The target was the gamma-butyrobetaine hydroxylase-like N-terminal domain-containing protein.

Target sequence: MTTSTPNVTDLKLKRKSRILEISFDNGEQYQLTCEMLRVYSPSAEVHGHGNPKLVTHKKNVNITRIEPVGNYAVKIVFDDGHDTGLFSWQVLYDLATHQVELWEKYLARLRAEKASREPLIAMNIKYN

Starting antibody Fv, numbered sequentially along each chain: VH: QVQLVQSGAEVKKPGSSVKVSCKASGGSSDIDNISWVRQAPGQGLEWMGRIITDIGFTNYAQKFQGRVTITADKSTSTAYMELSSLRSEDTAVYYCARVAKDTKTHPPYMDYWGQGTLVTVSS VL: DIQMTQSPSSVSASVGDRVTITCRASQGINKHLAWYQQTPGKAPKLLIYAASTLQSGVPSRFSGSGSGTDFTLTISSLQPEDFATYYCQQSGGLLWTFGPGTKVDIK

Predicted starting complex, target first:
């Protein structure tokens, strides 16, 4: 049996709640927080070459724009300047369908590394 | 009611560009999601692309990629479609249409259309 | 891109006839299909979305059915104002396509 990733059919940003709503051609619709998308962004900066970086301090991040890349992916641009993640339909669907599990893993990693989701305060802010 | 009013007919020379406007009389929420469709004389409907204005998302049919630019100005409740490097086969009526979608799982569709703008490309 | 075909390309019919128009997608699009009516010289008008949901203000003699790749628009009893061209349009992804159209003419 072949399985195929469903195609994205629509995108809606709920800017006040920082939620991206994604519709798929199988009739399913999911809500992903901008933070979730940011911390799991599939970019060289986030994943590195074999050493995934723990992304921190992104609780309040929002999306500024979304750009199509080919027929099967989008680039999501965040208000912290991050714009290097290509979100394929496969990546979006995997995040959407496993978000509870992935979120718990992220929180566990934050605790293990004694890191925070909270925005940096002025004394520690390096840049946006 | 939703009303989309397009700019008037234009006659253009090959190689030039055209920019068609589409103004929503009911307010800027009617241009949150706008699609452009054209129809050459005696031919069927051809989807060109759409804009989701709040996220700057534009998506174009492959045939028009590189020649079409769709924009919106929320302050004037107006969407625009610009087609460059015009050729005689670009002679058509150009429609804007509002993309409405249900708040549930219903797919997007074009529920209100502008009156159309005839663009004639001739030497 | 998802290609759309329609059959027949045209049909001649009389007032009161039942008219059936089919639309086929080159790949599965679930229920992401809409039907539009266009009379000459006018903008298209939405009839049906989500394959089978009738747009507000559209007469009940219009109905749509289908899922996946095969879709049908039916006019149960043709009226004089129904002589027009009918287009299907898929939204099964971010790239949309219209079918080529079916012209319904008076017999």
């Amino acid at each position: 049996m072949t399985t195929s990733t469903p195609n994205v059919t629509d995108l809606k940003l709920k800017r006040k709640s920082r939620i991206l709503e994604i519709s798929f051609d199988n009739g399913e619709q999911y809500q992903l927080t901008c933070e979730m998308l940011r911390v799991y962004s599939p970019s060289a900066e986030v994943h590195g070459h074999g050493n995934p970086k723990l992304v921190t301090h992104k609780k309040n991040v929002n999306i500024t724009r979304i750009e199509p890349v080919g027929n099967y992916a989008v680039k999501i641009v965040f208000d912290d300047g991050h714009d290097t993640g290509l979100f394929s339909w496969q990546v979006l669907y995997d995040l959407a369908t496993h978000q509870v599990e992935l979120w718990e893993k992220y929180l566990a990693r934050l605790r293990a590394e004694k890191a925070s989701r909270e925005p940096l305060i002025a004394m520690n802010i390096k840049y946006n | 009611q939703v009303q989309l009013v397009q700019s008037g007919a234009e006659v253009k020379k090959p190689g030039s560009s055209v920019k068609v406007s589409c103004k929503a009389s009911g307010g800027s929420s009617d241009i949150d999601n706008i699609s452009w469709v054209r129809q050459a004389p005696g031919q069927g409907l051809e989807w060109m692309g759409r804009i989701i204005t709040d996220i700057g998302f534009t998506n174009y049919a492959q045939k028009f990629q590189g020649r079409v630019t769709i924009t919106a100005d929320k302050s004037t409740s107006t969407a625009y479609m610009e087609l460059s490097s015009l050729r005689s086969e670009d002679t058509a009526v150009y429609y804007c249409a509002r993309v409405a979608k249900d708040t549930k799982t219903h797919p997007p569709y074009m529920d209100y259309w502008g009156q159309g703008t005839l663009v004639t490309v001739s030497s | 891109d998802i290609q759309m075909t329609q059959s027949p390309s045209s049909v001649s019919a009389s007032v009161g006839d039942r008219v059936t128009i089919t639309c086929r997608a080159s790949q599965g699009i679930n229920k992401h299909l809409a039907w539009y009516q266009q009379t000459p010289g006018k903008a298209p008008k939405l009839l049906i979305y989500a394959a089978s949901t009738l747009q507000s203000g559209v007469p009940s003699r219009f109905s749509g059915s289908g899922s996946g790749t095969d879709f049908t628009l039916t006019i149960s009893s043709l009226q004089p104002e129904d002589f027009a061209t009918y287009y299907c349009q898929q939204s099964g992804g971010l790239l949309w396509t219209f079918g080529p159209g079916t012209k319904v003419d008076i017999k």

All structures and binding changes described here come from computational prediction, and none was measured.

## Variant 1

Heavy-chain R50F with light-chain L94H brought a large loss in predicted binding. Heavy-chain Arg50, in CDR-H2, had formed a salt bridge with target Asp10, which phenylalanine cannot do. Light-chain Leu94, in CDR-L3, had rested against target Val8, Thr9 and Trp89, a largely nonpolar patch that may suit histidine less well. The variant had no reliable bound structure, and either edit could have been responsible.

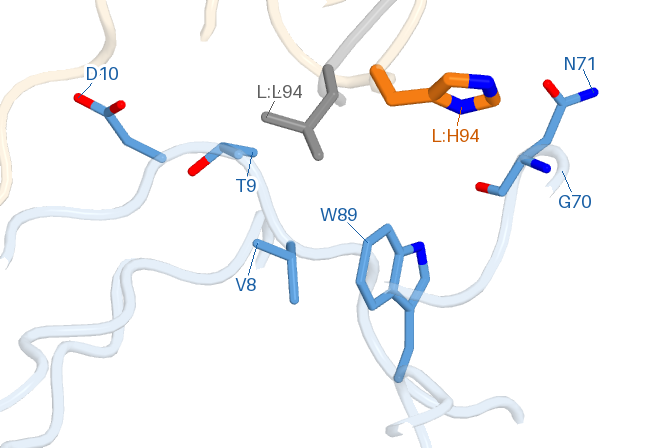
Light-chain L94H near target Val8, Thr9 and Trp89, with the old side chain gray, the new one orange and target residues blue. Each close-up shows one of several predicted models, with close polar atoms joined by dashes; the text goes by what most predictions agree on, which may be fewer bonds.

## Variant 2

With heavy-chain K101S and light-chain G92N applied, modelled binding was greatly reduced. Heavy-chain Lys101, in CDR-H3, had lain against target Asp10 and Lys12, while light-chain Gly92, in CDR-L3, had only grazed target Asn7, Thr9 and Asp25. Serine shortened one side chain, and asparagine added bulk where there may have been little room. The complex could not be modelled with confidence, leaving the two effects unresolved.

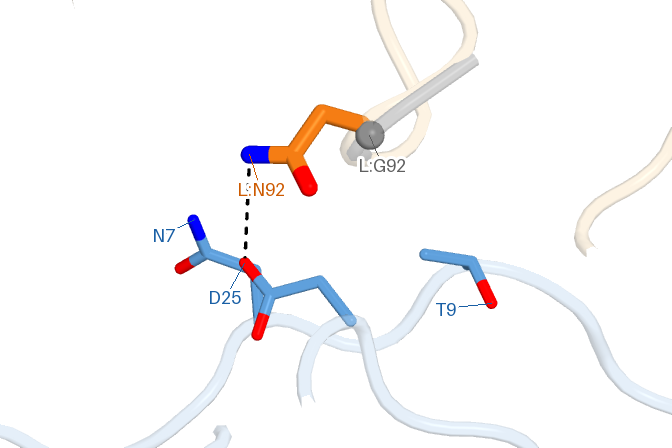
Light-chain G92N beside target Asn7, Thr9 and Asp25.

## Variant 3

When heavy-chain R50K/I52F was introduced, predicted binding declined sharply and no dependable binding arrangement emerged. Lysine kept the positive charge facing target Asp10, but it is shorter than arginine and lacks its flat, hydrogen-bonding guanidinium group. Heavy-chain Ile52, also in CDR-H2, had made only light contact with target Asp10 and Leu11. A weakened salt bridge or crowding by the new ring could have explained the loss.

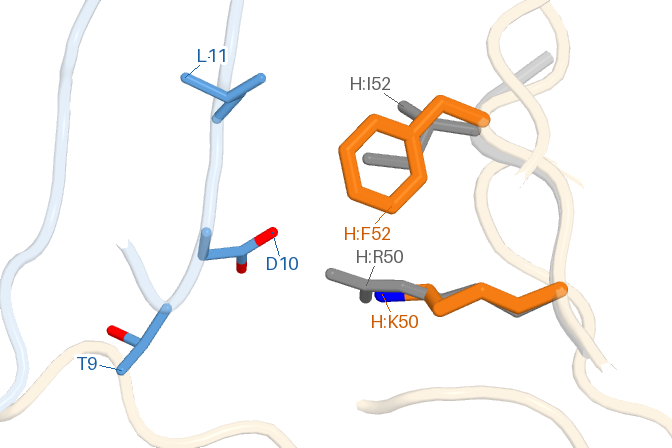
Heavy-chain R50K/I52F with target Thr9, Asp10 and Leu11.

## Variant 4

Heavy-chain F57V/K104R was predicted to bind far more weakly than the running best. Heavy-chain Phe57, in CDR-H2, had covered target Leu11, Ile66, Glu67 and Pro68, a surface that valine was probably too small to span. Heavy-chain Lys104, in CDR-H3, had hydrogen-bonded through its backbone to target Gln29, which arginine could in principle also do. That made the lost ring the likelier cause, although the variant's placement was too uncertain to check this.

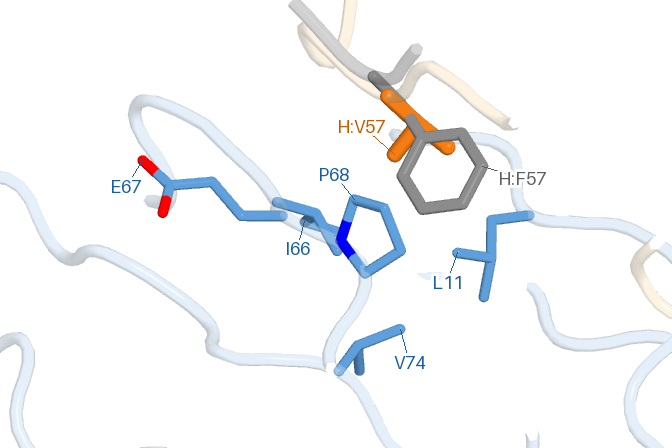
Heavy-chain F57V among target Leu11, Ile66, Glu67 and Pro68.

## Variant 5

For predicted binding, light-chain H32F/G93Y was highly detrimental. Light-chain His32, in CDR-L1, had sat against target Thr9 and Asp25, and phenylalanine kept a ring there without any side-chain hydrogen-bonding ability. Light-chain Gly93, in CDR-L3, had skimmed target Val8 and Thr9, where tyrosine may have been too bulky. With no trustworthy complex to inspect, both explanations remained inferences.

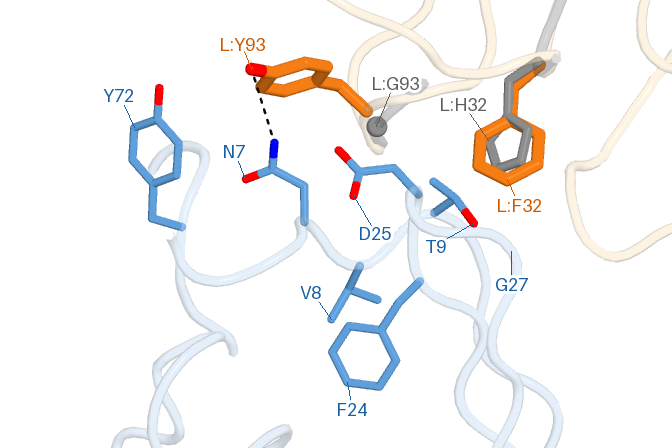
Light-chain H32F/G93Y near target Val8, Thr9 and Asp25.

## Variant 6

The consequence of heavy-chain F57Y with light-chain G92R was a large loss in computed binding. Tyrosine preserved the ring that had met target Leu11, Ile66, Glu67 and Pro68, but brought a hydroxyl to a mostly hydrophobic site. Arginine might have reached target Asp25, yet it needed far more space than the glycine it replaced. The variant settled into no convincing position, so even the conservative tyrosine edit could not be assumed harmless.

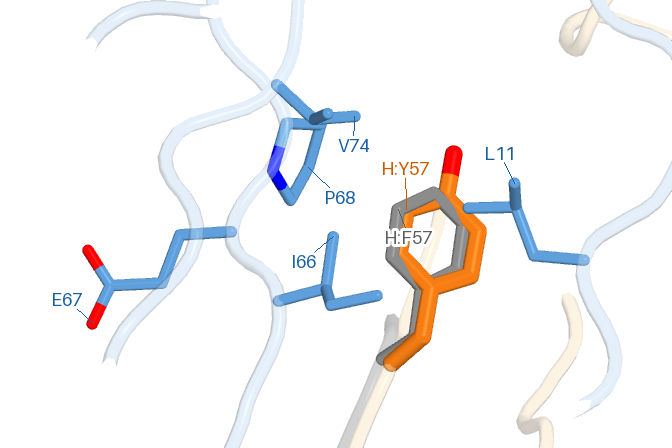
Heavy-chain F57Y among target Leu11, Ile66, Glu67 and Pro68.

## Variant 7

With heavy-chain R50Y and light-chain L94I applied, expected binding was much reduced, again without a reliable complex. Tyrosine can donate a hydrogen bond but could not reproduce the salt bridge to target Asp10. Isoleucine kept leucine's hydrophobicity beside target Val8, Thr9 and Trp89, while moving the branch closer to the backbone. Every replacement of heavy-chain Arg50 had now accompanied a large loss, suggesting that the arginine mattered, though it was never edited alone.

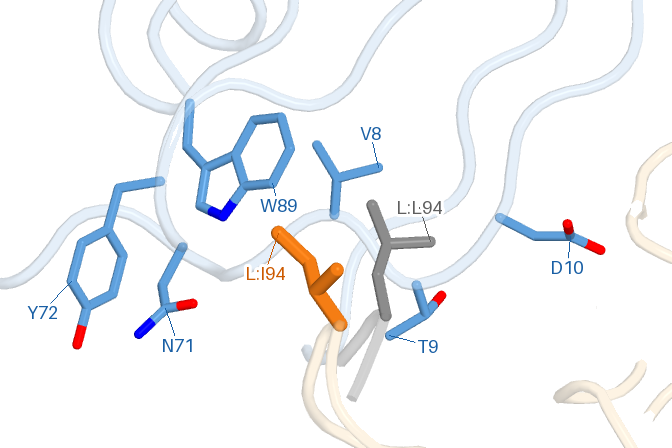
Light-chain L94I beside target Val8, Thr9 and Trp89.

## Variant 8

When heavy-chain G56R was introduced into the running best, predicted binding improved. Heavy-chain Gly56, in CDR-H2, had only brushed target Ile66, whereas the new arginine lay against Arg65 on the same target strand. Two positive residues might be expected to repel, but arginines can stack their guanidinium groups or align their aliphatic stems. The added contact presumably outweighed any repulsion. This edit was carried forward.

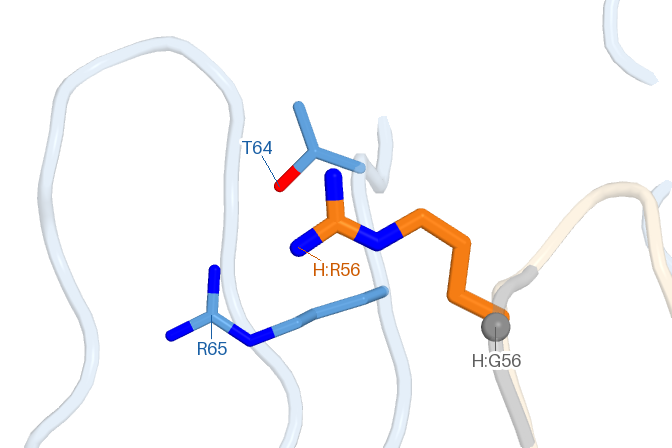
Heavy-chain G56R beside target Thr64 and Arg65.

## Variant 9

Against the new running best, heavy-chain I52L/H106A was far weaker in predicted binding. Heavy-chain Leu52 made fuller contact with target Leu11 than isoleucine had, and position 106, in CDR-H3, had no persistent target contact before or after.

Elsewhere, heavy-chain Lys101 gained a salt bridge with target Asp10, and heavy-chain Lys104 gained one with target Glu21 while approaching the like-charged target Lys14. Heavy-chain Arg56 lost its contact with target Arg65. That loss and the possible repulsion may have outweighed the new salt bridges, but neither could be traced to a particular edit.

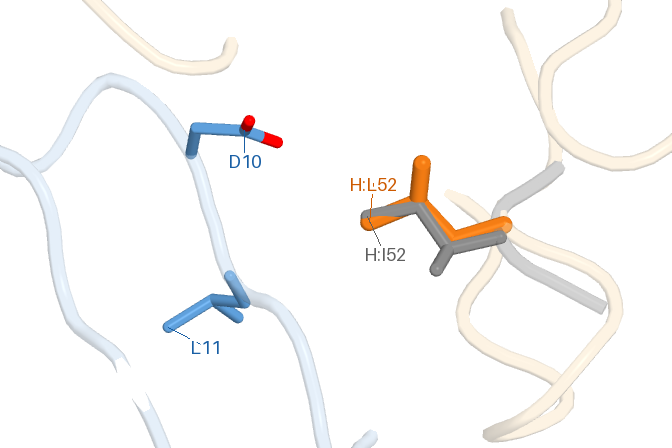
Heavy-chain I52L beside target Asp10 and Leu11.

## Variant 10

For modelled binding, heavy-chain F57N alone was severely detrimental, and the antibody could no longer be placed reliably. In the running best, heavy-chain Phe57 had nestled against target Leu11, Ile66 and Pro68. A small polar amide was presumably a poor substitute on that hydrophobic surface. This variant isolated the position, and together with the valine and tyrosine variants it suggested a preference for a large, wholly nonpolar ring.

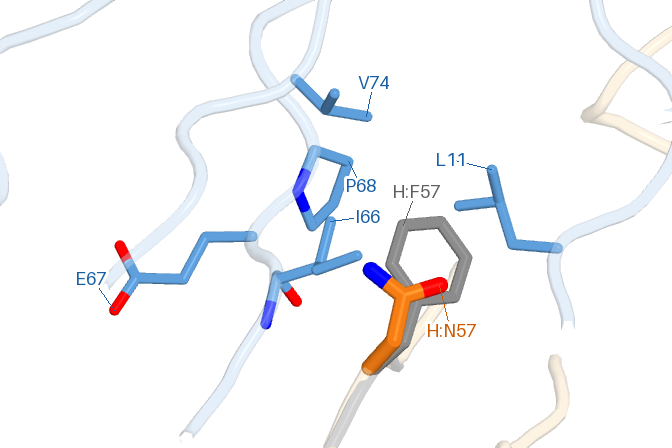
Heavy-chain F57N among target Leu11, Ile66 and Pro68.

## Variant 11

Heavy-chain P107V/Y109R produced a gain in predicted binding. Neither CDR-H3 position held a lasting contact with the target, before or after editing. Instead, heavy-chain Lys101 gained close contact and a salt bridge with target Asp10, and heavy-chain Phe57 regained contact with target Glu67.

Replacing a proline and a bulky aromatic residue may have let the loop settle differently. The Lys101 salt bridge was an incomplete explanation, since it had also appeared in variant 9. Both edits were carried forward, with their separate contributions unknown.

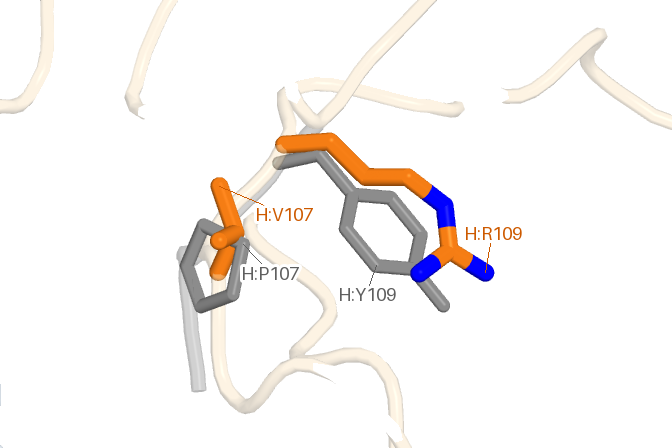
Heavy-chain P107V/Y109R, with no target residue near enough to be drawn.

## Variant 12

With light-chain S91R/G92S applied, predicted binding was strongly reduced. In CDR-L3, Arg91 lost the slight contact that serine had made with target Thr9, while Ser92 hydrogen-bonded to target Asn7. Heavy-chain Asn33 gained a hydrogen bond to target Asp10, heavy-chain Arg50 gained one to the backbone of target Thr9, and heavy-chain Ile55 met target Leu11.

However, heavy-chain Phe57 lost contact with target Leu11, and light-chain Leu94 with target Val8. The new polar contacts apparently did not compensate for this disturbed hydrophobic fit.

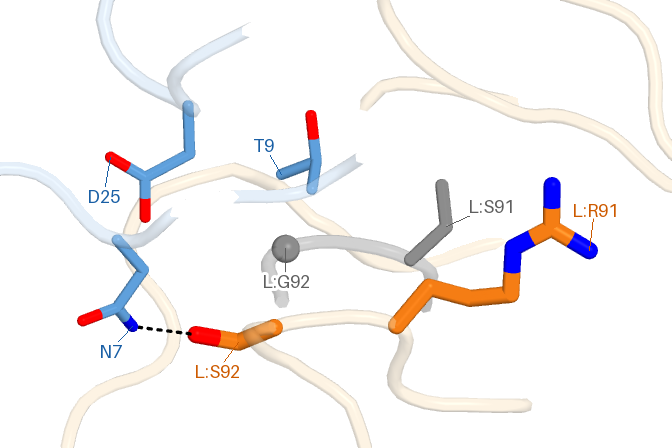
Light-chain S91R/G92S near target Asn7, Thr9 and Asp25.

## Variant 13

When heavy-chain P108G and light-chain L94I were introduced, computed binding declined steeply, leaving no credible bound structure. Heavy-chain Pro108 had by then only grazed target Thr9, but glycine may have made CDR-H3 too flexible. Isoleucine again altered the shape presented to target Val8, Thr9 and Trp89. Its presence in two much weaker variants cast suspicion on it, although each had another edit that could have been responsible.

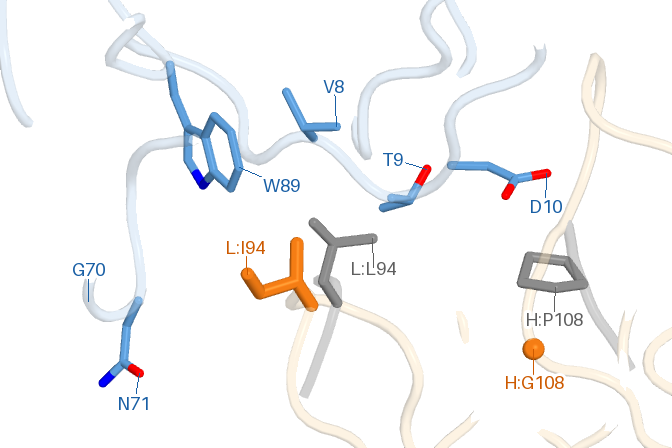
Heavy-chain P108G and light-chain L94I, with target Val8, Thr9 and Trp89.

## Variant 14

Heavy-chain K101S with light-chain L94F was predicted to bind more strongly than the running best. Light-chain Phe94 kept leucine's contacts with target Val8, Thr9 and Trp89 and extended to target Asp10 and Leu11. Heavy-chain Ser101 gave up the salt bridge and remained only lightly in contact with Asp10, while light-chain Leu95 lost contact with target Asn71.

The broader nonpolar ring plausibly drove the gain, though it was not tested alone. Lys101 was evidently dispensable in this background, which hinted that light-chain G92N had been the problem in variant 2. Both edits were kept.

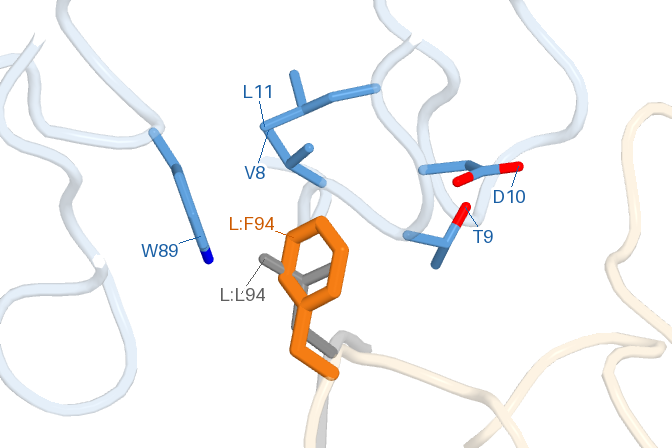
Light-chain L94F with target Val8, Thr9, Asp10, Leu11 and Trp89.

## The resulting design

Variant 14 was the best overall, combining heavy-chain G56R/K101S/P107V/Y109R with light-chain L94F. Its interface was modelled with confidence, and its predicted binding was far better than that of the starting antibody.

Final sequence: VH: QVQLVQSGAEVKKPGSSVKVSCKASGGSSDIDNISWVRQAPGQGLEWMGRIITDIRFTNYAQKFQGRVTITADKSTSTAYMELSSLRSEDTAVYYCARVASDTKTHVPRMDYWGQGTLVTVSS VL: DIQMTQSPSSVSASVGDRVTITCRASQGINKHLAWYQQTPGKAPKLLIYAASTLQSGVPSRFSGSGSGTDFTLTISSLQPEDFATYYCQQSGGFLWTFGPGTKVDIK

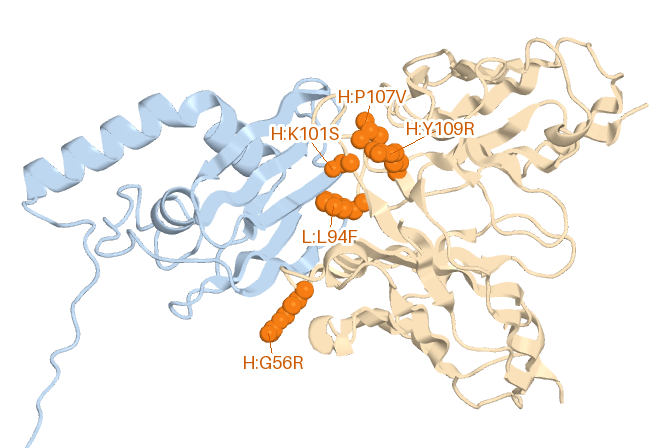
The final complex, with the target pale blue, the antibody pale orange and the side chains that differ from the start as orange spheres.

The predictions favored nonpolar side chains around target Leu11. Heavy-chain Phe57 covered it along with target Ile66 and Pro68, and light-chain Phe94 linked it to the patch around target Val8 and Trp89. Heavy-chain Ile55 joined them, meeting target Leu11, Leu13 and Ile66 and forming a backbone hydrogen bond with Ile66.

They also favored arginine at heavy-chain 50, paired with target Asp10, and at heavy-chain 56, alongside target Arg65 despite the like charge. Hydrogen bonds completed the interface: the backbone of heavy-chain Asp54 to target Arg15, heavy-chain His106 to target Gln29, and light-chain Asn30 and His32 to the backbone of target Asp25. Heavy-chain Val107 and Arg109 were favored as a pair, apparently acting indirectly.

The predictions argued most directly against a small polar residue at heavy-chain 57. On the weaker evidence of paired edits, they also disfavored valine or tyrosine there, replacing heavy-chain Arg50, Ile52 or Pro108, enlarging light-chain positions 91 to 93, and histidine or isoleucine at light-chain 94. Extra salt bridges or hydrogen bonds did not improve predicted binding when they came at the expense of existing close packing.